The target is a SnoaL-like domain-containing protein from Pseudomonadota.

Target sequence: MLSRAFAEEFANDWLSAWNDRDIDRILSHYADDVVFHSPRIALVMENDATTVRGKKALQAYWTEALSRARSLFFAIDNVLVGSDAVTILYTNHREEKVAETFIFNEDGEVSLSIAAYGPA

Starting nanobody, numbered sequentially along its chain: EVQLLESGGGEVQPGGSLRLSCAASGFAIRFYYMSWYRQAPGKQREWVSHIYPFGSTEYAESVKGRFTISRDNAKNTLYLQMSSLRAEDTAVYYCARHEDYDPNDADVWGQGTLVTVKP

This is the structural model for those sequences.
Amino acid sequence: MLSRAFAEEFANDWLSAWNDRDIDRILSHYADDVVFHSPRIALVMENDATTVRGKKALQAYWTEALSRARSLFFAIDNVLVGSDAVTILYTNHREEKVAETFIFNEDGEVSLSIAAYGPA
Amino acid sequence: EVQLLESGGGEVQPGGSLRLSCAASGFAIRFYYMSWYRQAPGKQREWVSHIYPFGSTEYAESVKGRFTISRDNAKNTLYLQMSSLRAEDTAVYYCARHEDYDPNDADVWGQGTLVTVKP
């Protein structure tokens, strides 16, 4: 199982990478076969998709998302620790509350992630 | 059962080198803040080094440049490579697991391994 120290170090690096717009550093946390769920995928990709599968597809999705979010900034609100999961609570540049949950495989990489949005 | 088992202690001459190992069982060390401590006879236990879950390391000033903490996640083992050993490095060395970054917050300790530096 993972620790609070791991969860906090992950959360800090993950948010820092997003705020630096460093897509390679963001992706360094993820397994090649990651599955990512978000209601924003359909909006960004202009389709009906709610899921991105695989690290290469995730890179393409996040490259597009970053191109649309020129003032991107995430501010951490809290880090919640599960037995093999981390949930980061943060506020984005649109003042939306986001809960993003990350499931880690035995190699310490994210294999499943789910973003859920609250109101602005 | 969560356990830490140190090994690799022994007698060594000043200026010599020694590598300590800490075999972990019951948990995966990649997910934890791991550290080494030492206790010389008649003294308080003191922090030596730690390694963060993502691999960053820190060292006590007295050992910086001479000791290297590392780990092998596949073998679930923490290491302390000690070089340029001095008489004041004589101590029982302990590895420890932490849930958080607080060095006073270790929740699992090994039983220790003795390092003796002799003239």

All structures and binding effects here are predictions drawn from computer models of the interface, not measurements.

## Mutant 1

What happens when the binder's alanine 28 changes to arginine, tyrosine 32 to phenylalanine and aspartate 100 to threonine? Ala28 has no steady contact, Tyr32 rests on target Ser3, and Asp100 lies against target Arg4, near the similarly charged Glu8.

Prediction: The mutant ranks higher and becomes the current lead. Phe32 keeps the Ser3 contact, while Arg28 grazes target Glu106 and Thr100 grazes target Ala5. Binder Arg30 loses its hydrogen bond to the Glu106 backbone. Removing a negative charge near Glu8 may help, though no mutation can be credited individually.

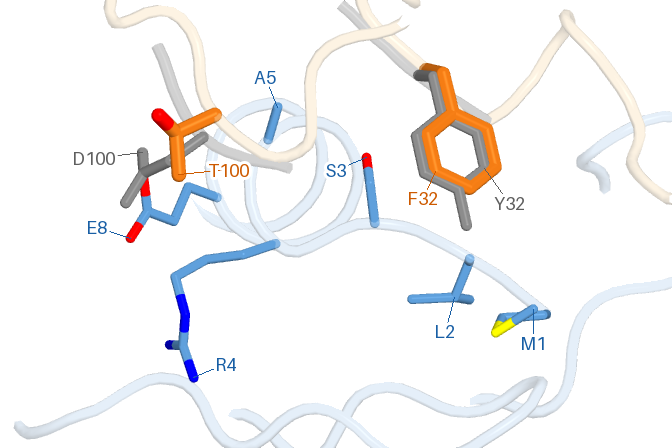
Tyrosine 32 to phenylalanine and aspartate 100 to threonine near target Ser3, Arg4 and Glu8, with old side chains gray, new ones orange and target residues blue. Dashes in these pictures mark polar contacts in a single prediction; the description keeps to bonds found in a majority of the models.

## Mutant 2

How does the lead respond to changing isoleucine 29 to methionine, glutamate 99 to tryptophan and tyrosine 101 to leucine? Ile29 makes no lasting contact. Glu99 touches target Ser3 and hydrogen-bonds to the backbone of Arg4 and Ala5, while Tyr101 brushes target Ala5 and Glu8.

Prediction: The set is predicted to boost binding and is carried forward. Trp99 lies across target Met1 through Arg4, with backbone hydrogen bonds to Arg4 and Ala5. Leu101 settles on Ala5, and Met29 stays unengaged. Binder Arg28 now leans on target Glu106, and Arg30 regains its hydrogen bond there. The broad tryptophan ring plausibly helps by covering the target's N-terminus.

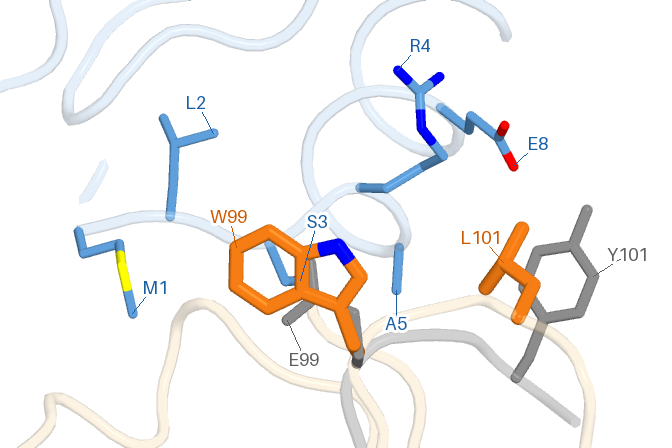
Glutamate 99 to tryptophan and tyrosine 101 to leucine beside target Met1 through Ala5.

## Mutant 3

What follows from changing arginine 28 to lysine, threonine 100 to lysine and leucine 101 to tyrosine? In the current lead, Arg28 forms a salt bridge with target Glu106, Thr100 skims target Ala5, and Leu101 sits against that same alanine.

Prediction: This is expected to be a much weaker binder, so mutant 2 remains the lead. No reliable complex emerges, leaving no contacts to explain the drop. Larger side chains at adjacent positions might crowd the binder's CDR3 loop.

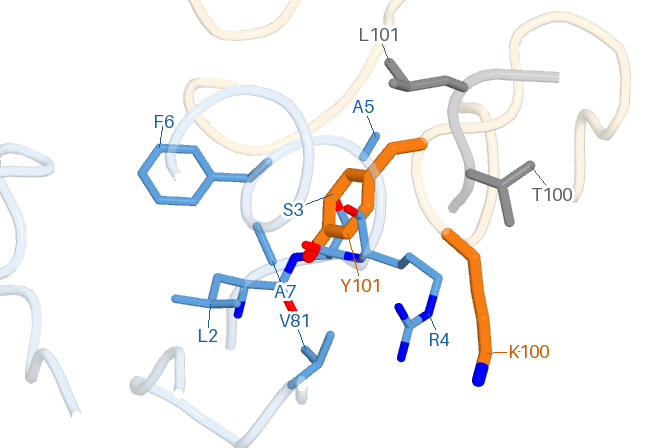
Leucine 101 to tyrosine and threonine 100 to lysine, laid onto the lead's pose near target Arg4 and Ala5.

## Mutant 4

Where does the binder rank after changing tyrosine 52 to glycine, threonine 100 to arginine and leucine 101 to tyrosine? Tyr52 contacts target Glu9, while Leu101 and, faintly, Thr100 meet target Ala5.

Prediction: It ranks far lower and cannot be placed on the target with confidence. Like mutant 3, it pairs a long, positive residue at 100 with Tyr101, which suggests a shared cause. Losing the ring at 52 could also contribute.

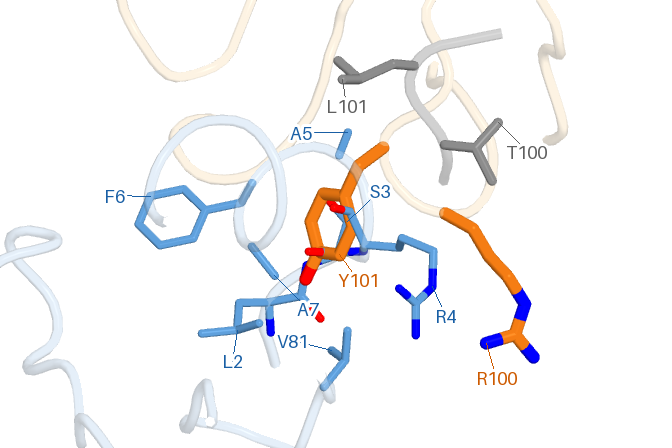
Leucine 101 to tyrosine and threonine 100 to arginine, overlaid on the lead's pose by target Arg4 and Ala5.

## Mutant 5

What is the effect of changing phenylalanine 32 to tyrosine, tryptophan 99 to arginine and leucine 101 to valine? Phe32 touches target Ser3, Trp99 covers target Met1 through Arg4, and Leu101 meets target Ala5.

Prediction: The combination is computed to be highly unfavorable, and its binding geometry is uncertain. Arginine at 99 replaces a broad ring with a positive charge near target Arg4. That is a plausible cost, but it cannot be separated from the other mutations.

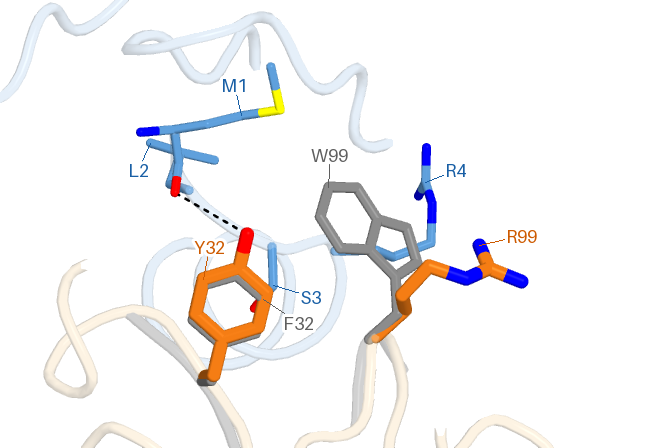
Tryptophan 99 to arginine and phenylalanine 32 to tyrosine beside target Met1 through Arg4.

## Mutant 6

What if arginine 28 changes to glycine, phenylalanine 31 to tyrosine and threonine 100 to arginine? Arg28 pairs with target Glu106, and Thr100 grazes target Ala5. Phe31 nestles among target Leu2, Phe6 and Gly108, with its backbone hydrogen-bonded to Ser3.

Prediction: These mutations are predicted to diminish binding sharply, and they yield no dependable pose. A tyrosine hydroxyl may fit poorly in the largely nonpolar surroundings of position 31, and a positive residue at 100 is again a suspect.

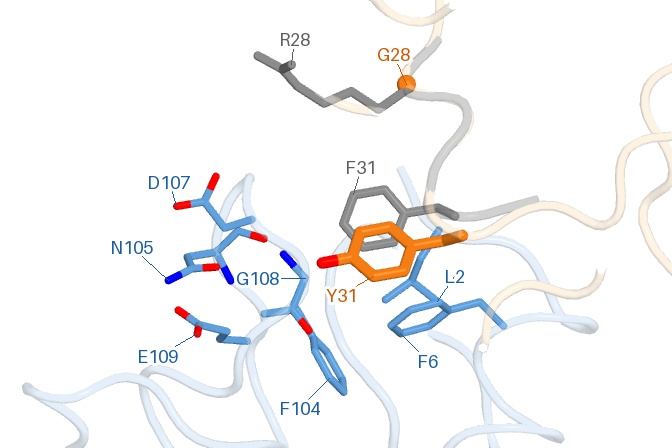
Phenylalanine 31 to tyrosine and arginine 28 to glycine, placed on the lead's pose near target Leu2, Phe6 and Gly108.

## Mutant 7

What does changing threonine 100 to lysine do by itself? Thr100 makes only glancing contact with target Ala5.

Prediction: The mutant ranks far lower, with no convincing placement on the target. This mutation could therefore be enough to explain mutant 3, and it casts suspicion on arginine in mutants 4 and 6. A long, positive side chain may be crowded here or repelled by target Arg4. Even a position with little contact can restrict what fits.

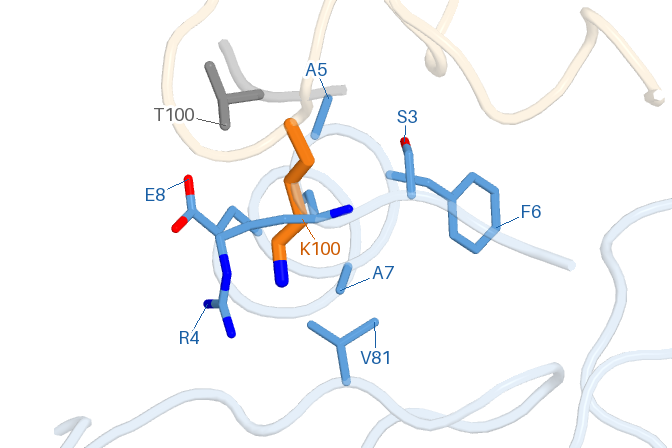
Threonine 100 to lysine, superimposed on the lead's pose near target Arg4, Ala5 and Glu8.

## Mutant 8

How does the binder fare on changing phenylalanine 32 to asparagine, tyrosine 33 to asparagine and phenylalanine 54 to tyrosine? Phe32 rests on target Ser3, and Tyr33 brushes target Ala5. Phe54 fits against target Phe6, Glu9, Phe10 and His29.

Prediction: A far weaker binder is expected, and the model settles on no trustworthy complex. Stripping two rings from CDR1 may unsettle that loop, or the added hydroxyl at 54 may suit its aromatic neighbors poorly. The result does not distinguish these explanations.

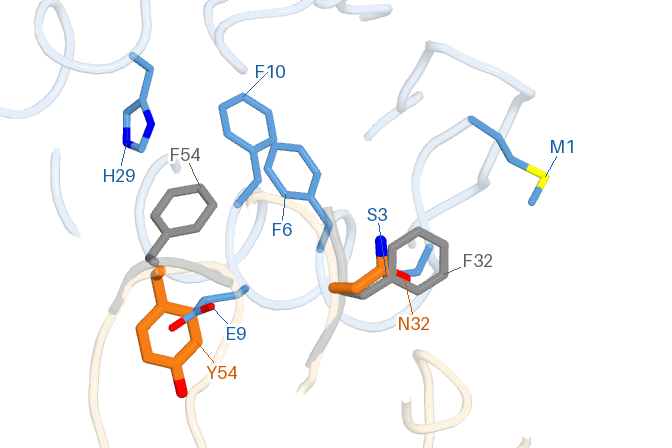
Phenylalanine 54 to tyrosine and phenylalanine 32 to asparagine, laid onto the lead's pose near target Ser3, Phe6, Phe10 and His29.

## Mutant 9

What comes of changing leucine 101 to tryptophan? Leu101 lies against target Ala5.

Prediction: The mutation is computed to be unfavorable. Trp101 still contacts Ala5 but gains no new partner, and binder Arg28 no longer rests against target Glu106. The small alanine surface probably offers little to a larger ring, whose bulk may shift the binder.

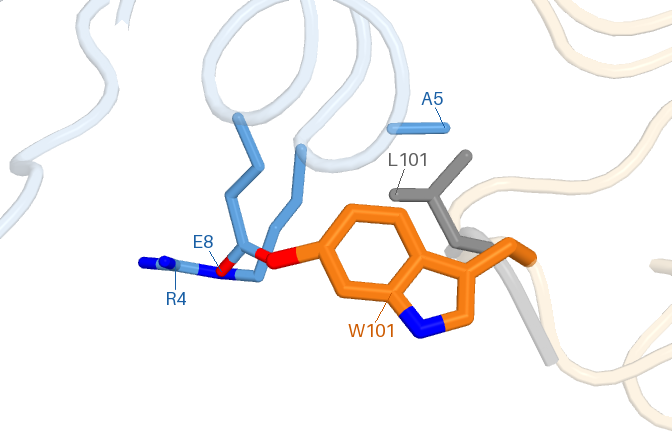
Leucine 101 to tryptophan beside target Arg4, Ala5 and Glu8.

## Mutant 10

What results from changing arginine 28 to tyrosine, tyrosine 33 to glutamate and leucine 101 to isoleucine? Arg28 makes the salt bridge to target Glu106. Leu101 contacts target Ala5, which Tyr33 only just reaches.

Prediction: The mutant ranks far below the current lead, and its position on the target is unresolved. Glutamate at 33 could be unwelcome near a target helix bearing Glu8 and Glu9, but no contacts are available to confirm this.

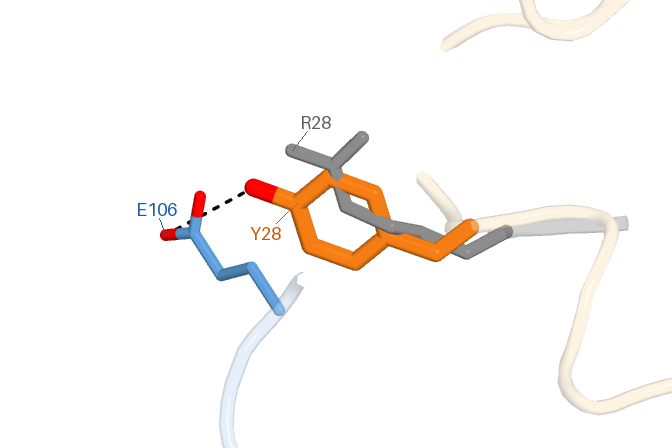
Arginine 28 to tyrosine beside target Glu106.

## Mutant 11

What happens on changing arginine 28 to proline, tyrosine 52 to phenylalanine and phenylalanine 54 to methionine? Arg28 pairs with target Glu106, Tyr52 touches target Glu9, and Phe54 meets target Phe6, Glu9, Phe10 and His29.

Prediction: The mutant ranks about level, and mutant 2 stays the lead. Pro28 gives up the salt bridge and grazes target Met1, while Phe52 still touches Glu9. Met54 loses Phe6 but keeps its other partners and the backbone hydrogen bond to Glu9. Unless gains and losses cancel, the salt bridge and the Tyr52 hydroxyl seem dispensable, and a flexible nonpolar chain can serve at 54.

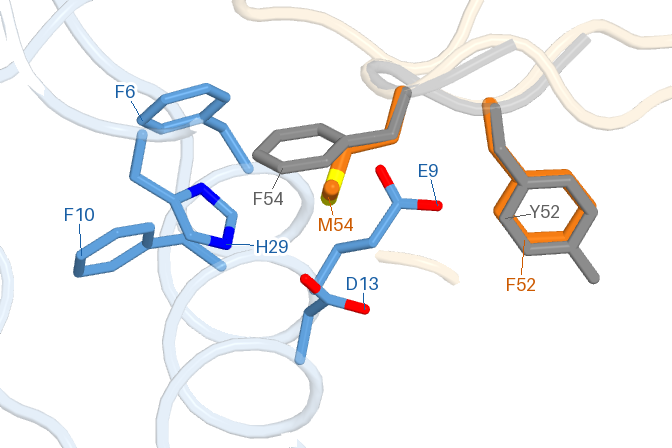
Phenylalanine 54 to methionine and tyrosine 52 to phenylalanine near target Phe6, Glu9, Phe10 and His29.

## Mutant 12

How does changing leucine 101 to serine affect the lead? The leucine's partner is target Ala5.

Prediction: Binding is predicted to be essentially unchanged, and the mutation is not kept. Ser101 makes only faint contact with Ala5, so the leucine's packing seems to add little. Together with mutant 9, this suggests that the position accepts a small residue more readily than a very large one.

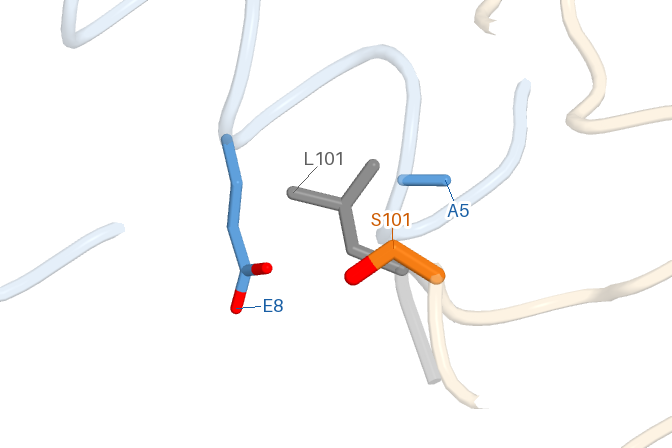
Leucine 101 to serine beside target Ala5 and Glu8.

## Mutant 13

What if phenylalanine 31 changes to tyrosine, phenylalanine 32 to histidine and tyrosine 33 to tryptophan? Phe31 sits among target Leu2, Phe6 and Gly108, Phe32 touches target Ser3, and Tyr33 skims target Ala5.

Prediction: The set is computed to be strongly unfavorable, with no credible bound arrangement. All three positions keep a ring, so aromatic character alone appears insufficient. Tyr31 recurs from mutant 6, hinting that its hydroxyl is a liability, although neither mutant isolates it.

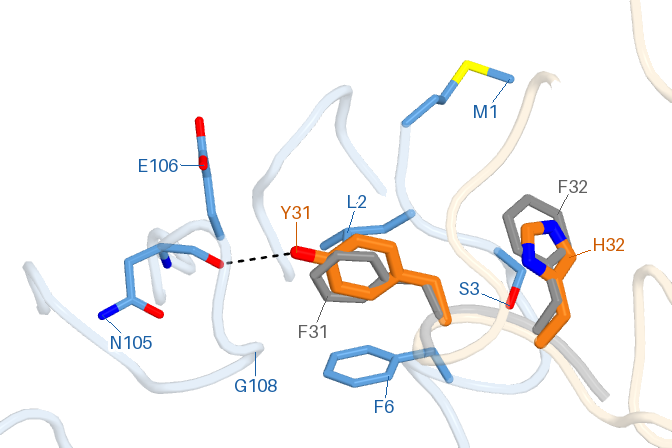
Phenylalanine 31 to tyrosine and phenylalanine 32 to histidine near target Leu2, Ser3, Phe6 and Gly108.

## Mutant 14

What follows from changing tryptophan 99 to leucine? Trp99 spans target Met1 through Arg4 and forms backbone hydrogen bonds with Arg4 and Ala5.

Prediction: The mutation is predicted to diminish binding greatly. Leu99 preserves the backbone bonds but loses the packing along the N-terminus. Binder Arg28 also loses its packing against target Glu106, and Arg30 its hydrogen bond there. Being nonpolar is apparently not enough at 99, where tryptophan's wide, flat surface seems to matter.

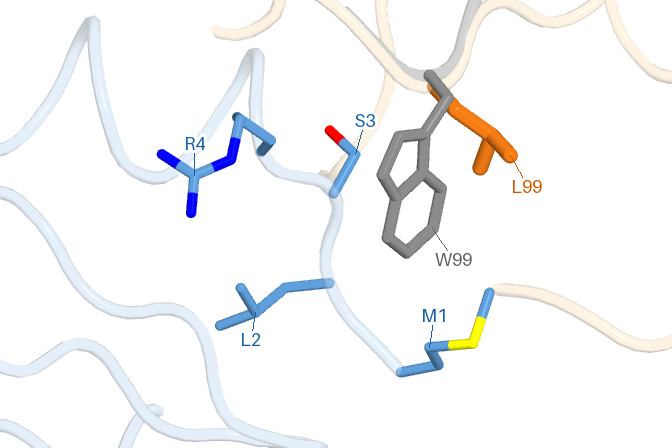
Tryptophan 99 to leucine beside target Met1 through Arg4.

## Mutant 15

Where does changing phenylalanine 31 to serine leave the binder? The Phe31 ring contacts target Leu2, Phe6 and Gly108, while its backbone hydrogen-bonds to target Ser3.

Prediction: The mutant is expected to be a much weaker binder and has no well-defined pose. Serine could in principle make the same backbone bonds, so the drop points to the ring. A small polar residue probably leaves this hydrophobic patch unfilled.

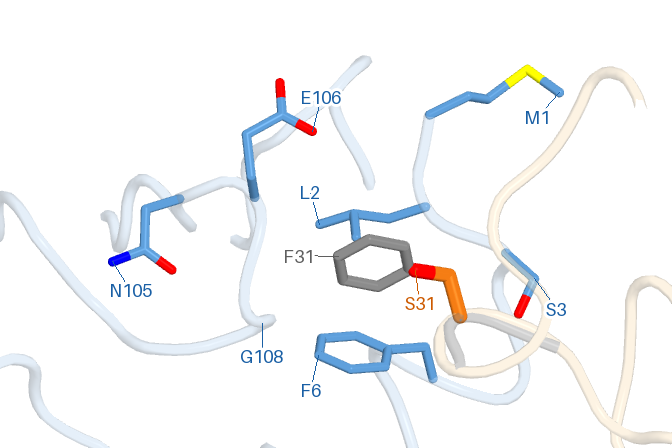
Phenylalanine 31 to serine near target Leu2, Ser3, Phe6 and Gly108.

## Mutant 16

What is the effect of changing tyrosine 33 to proline? Tyr33 has only a marginal contact with target Ala5.

Prediction: The mutant ranks higher and takes over as the current lead. Pro33 sits against Ala5, and contacts appear elsewhere: binder Phe31 reaches target Phe104, Phe32 reaches target Leu2, and Leu101 reaches target Glu9. Proline restricts the backbone and is more compact than tyrosine, so it may hold CDR1 in a shape that seats more closely.

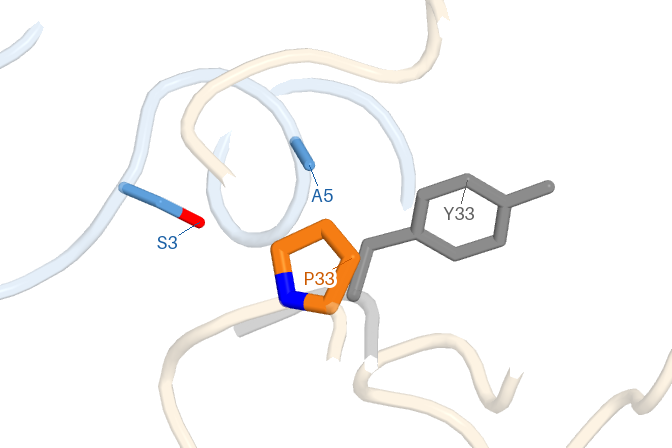
Tyrosine 33 to proline beside target Ser3 and Ala5.

## Mutant 17

How does this lead respond to changing arginine 28 to asparagine? Arg28 now only brushes target Glu106.

Prediction: The mutation is computed to be roughly neutral, so the lead keeps arginine. Asn28 hydrogen-bonds to the Glu106 backbone, but that bond may merely replace one with water. As in mutant 11, position 28 appears to contribute little.

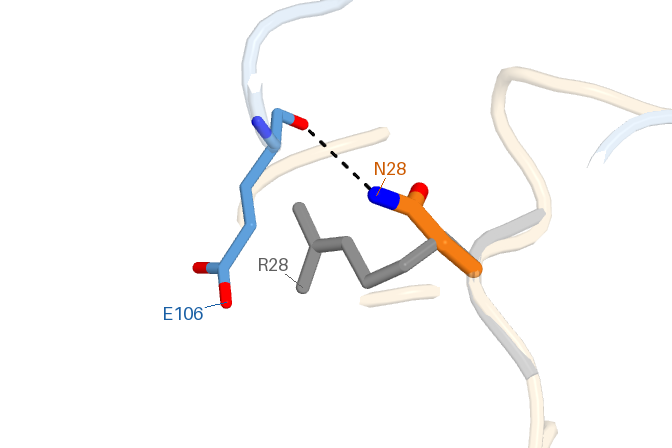
Arginine 28 to asparagine beside target Glu106.

## Mutant 18

What comes of changing phenylalanine 31 to methionine, phenylalanine 54 to arginine and leucine 101 to phenylalanine? Phe31 contacts target Leu2, Phe6, Phe104 and Gly108. Phe54 meets target Phe6, Glu9, Phe10 and His29, and Leu101 touches target Ala5 and Glu9.

Prediction: The mutant ranks far lower. Met31 loses Phe104, and Arg54 gives up Phe6, Phe10 and His29 while forming a salt bridge with target Asp13. Phe101 keeps the leucine's partners, but binder Pro53 loses its packing on Ala5. The new charge pair probably cannot repay the lost contact with the target's aromatic residues.

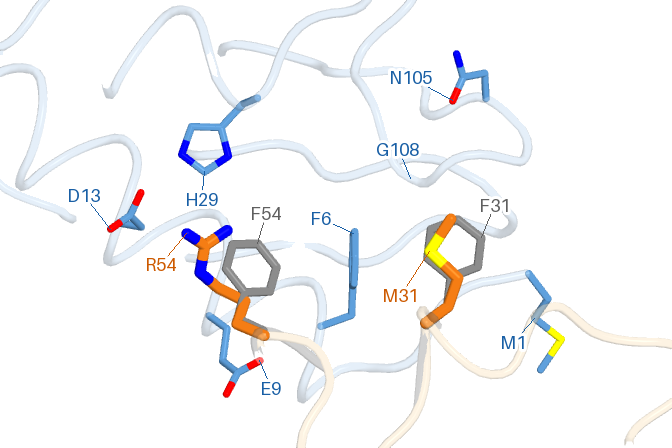
Phenylalanine 31 to methionine and phenylalanine 54 to arginine near target Phe6, Glu9, Asp13 and His29.

## Mutant 19

What happens when phenylalanine 31 changes to tryptophan, phenylalanine 32 to leucine and tryptophan 99 to phenylalanine? Phe31 lies among target Leu2, Phe6, Phe104 and Gly108. Phe32 covers target Met1 through Ser3, and Trp99 rests on Met1 and Ser3.

Prediction: The combination is predicted to diminish binding severely, and no reliable pose results. Tryptophan may be too large at 31, while the smaller residues at 32 and 99 may cover the N-terminus poorly. Their separate effects are unknown.

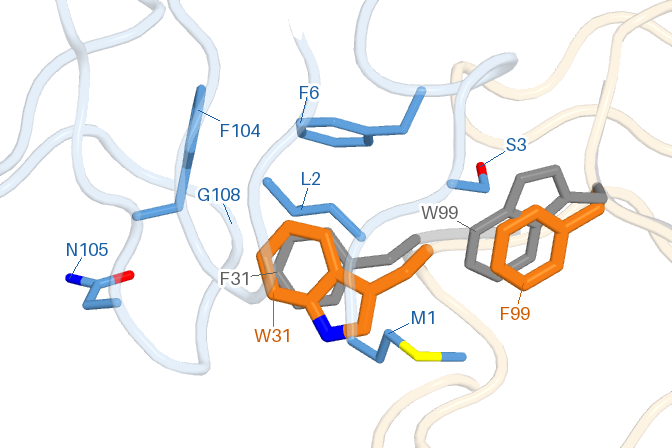
Phenylalanine 31 to tryptophan and tryptophan 99 to phenylalanine near target Met1, Leu2, Phe6 and Phe104.

## What the predictions favor

Mutant 16 is the best design overall and ranks far higher than the start. It carries Arg28, Phe32 and Thr100 from mutant 1, Met29, Trp99 and Leu101 from mutant 2, and its own Pro33.

Final sequence: EVQLLESGGGEVQPGGSLRLSCAASGFRMRFFPMSWYRQAPGKQREWVSHIYPFGSTEYAESVKGRFTISRDNAKNTLYLQMSSLRAEDTAVYYCARHWTLDPNDADVWGQGTLVTVKP

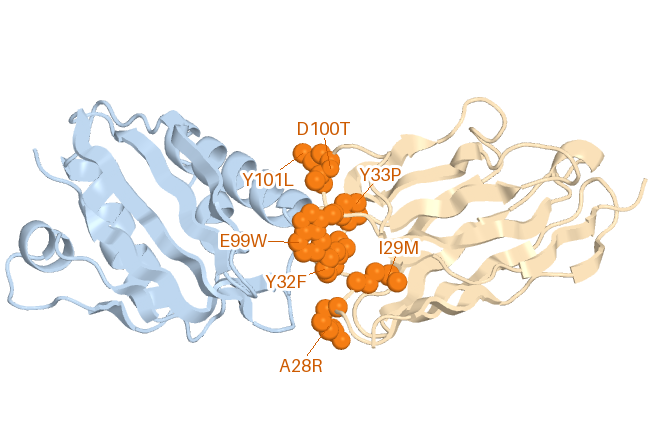
The final complex, with the target pale blue, the binder pale orange and side chains that differ from the start as orange spheres.

The predictions favor a binder that covers the target's N-terminus and adjoining helix with well-fitted nonpolar side chains, supported by backbone hydrogen bonds. The clearest preferences are for phenylalanine at binder position 31, against target Leu2, Phe6, Phe104 and Gly108, tryptophan at 99, along the N-terminus, and proline at 33, against target Ala5.

Around these, binder Phe32 adds N-terminal coverage, Pro53 rests on target Ala5 and Phe6, and Arg30 hydrogen-bonds to the backbone of target Glu106 and Asp107, although no mutant tests Pro53 or Arg30. Binder position 54 appears to suit phenylalanine or methionine, while 28 and 101 allow some variety.

The predictions disfavor serine at binder position 31, leucine at 99, tryptophan at 101, and lysine, probably also arginine, at 100, where the short, neutral threonine is accommodated. With less certainty, they argue against adding a hydroxyl at 31 or trading the nonpolar packing at 54 for a salt bridge.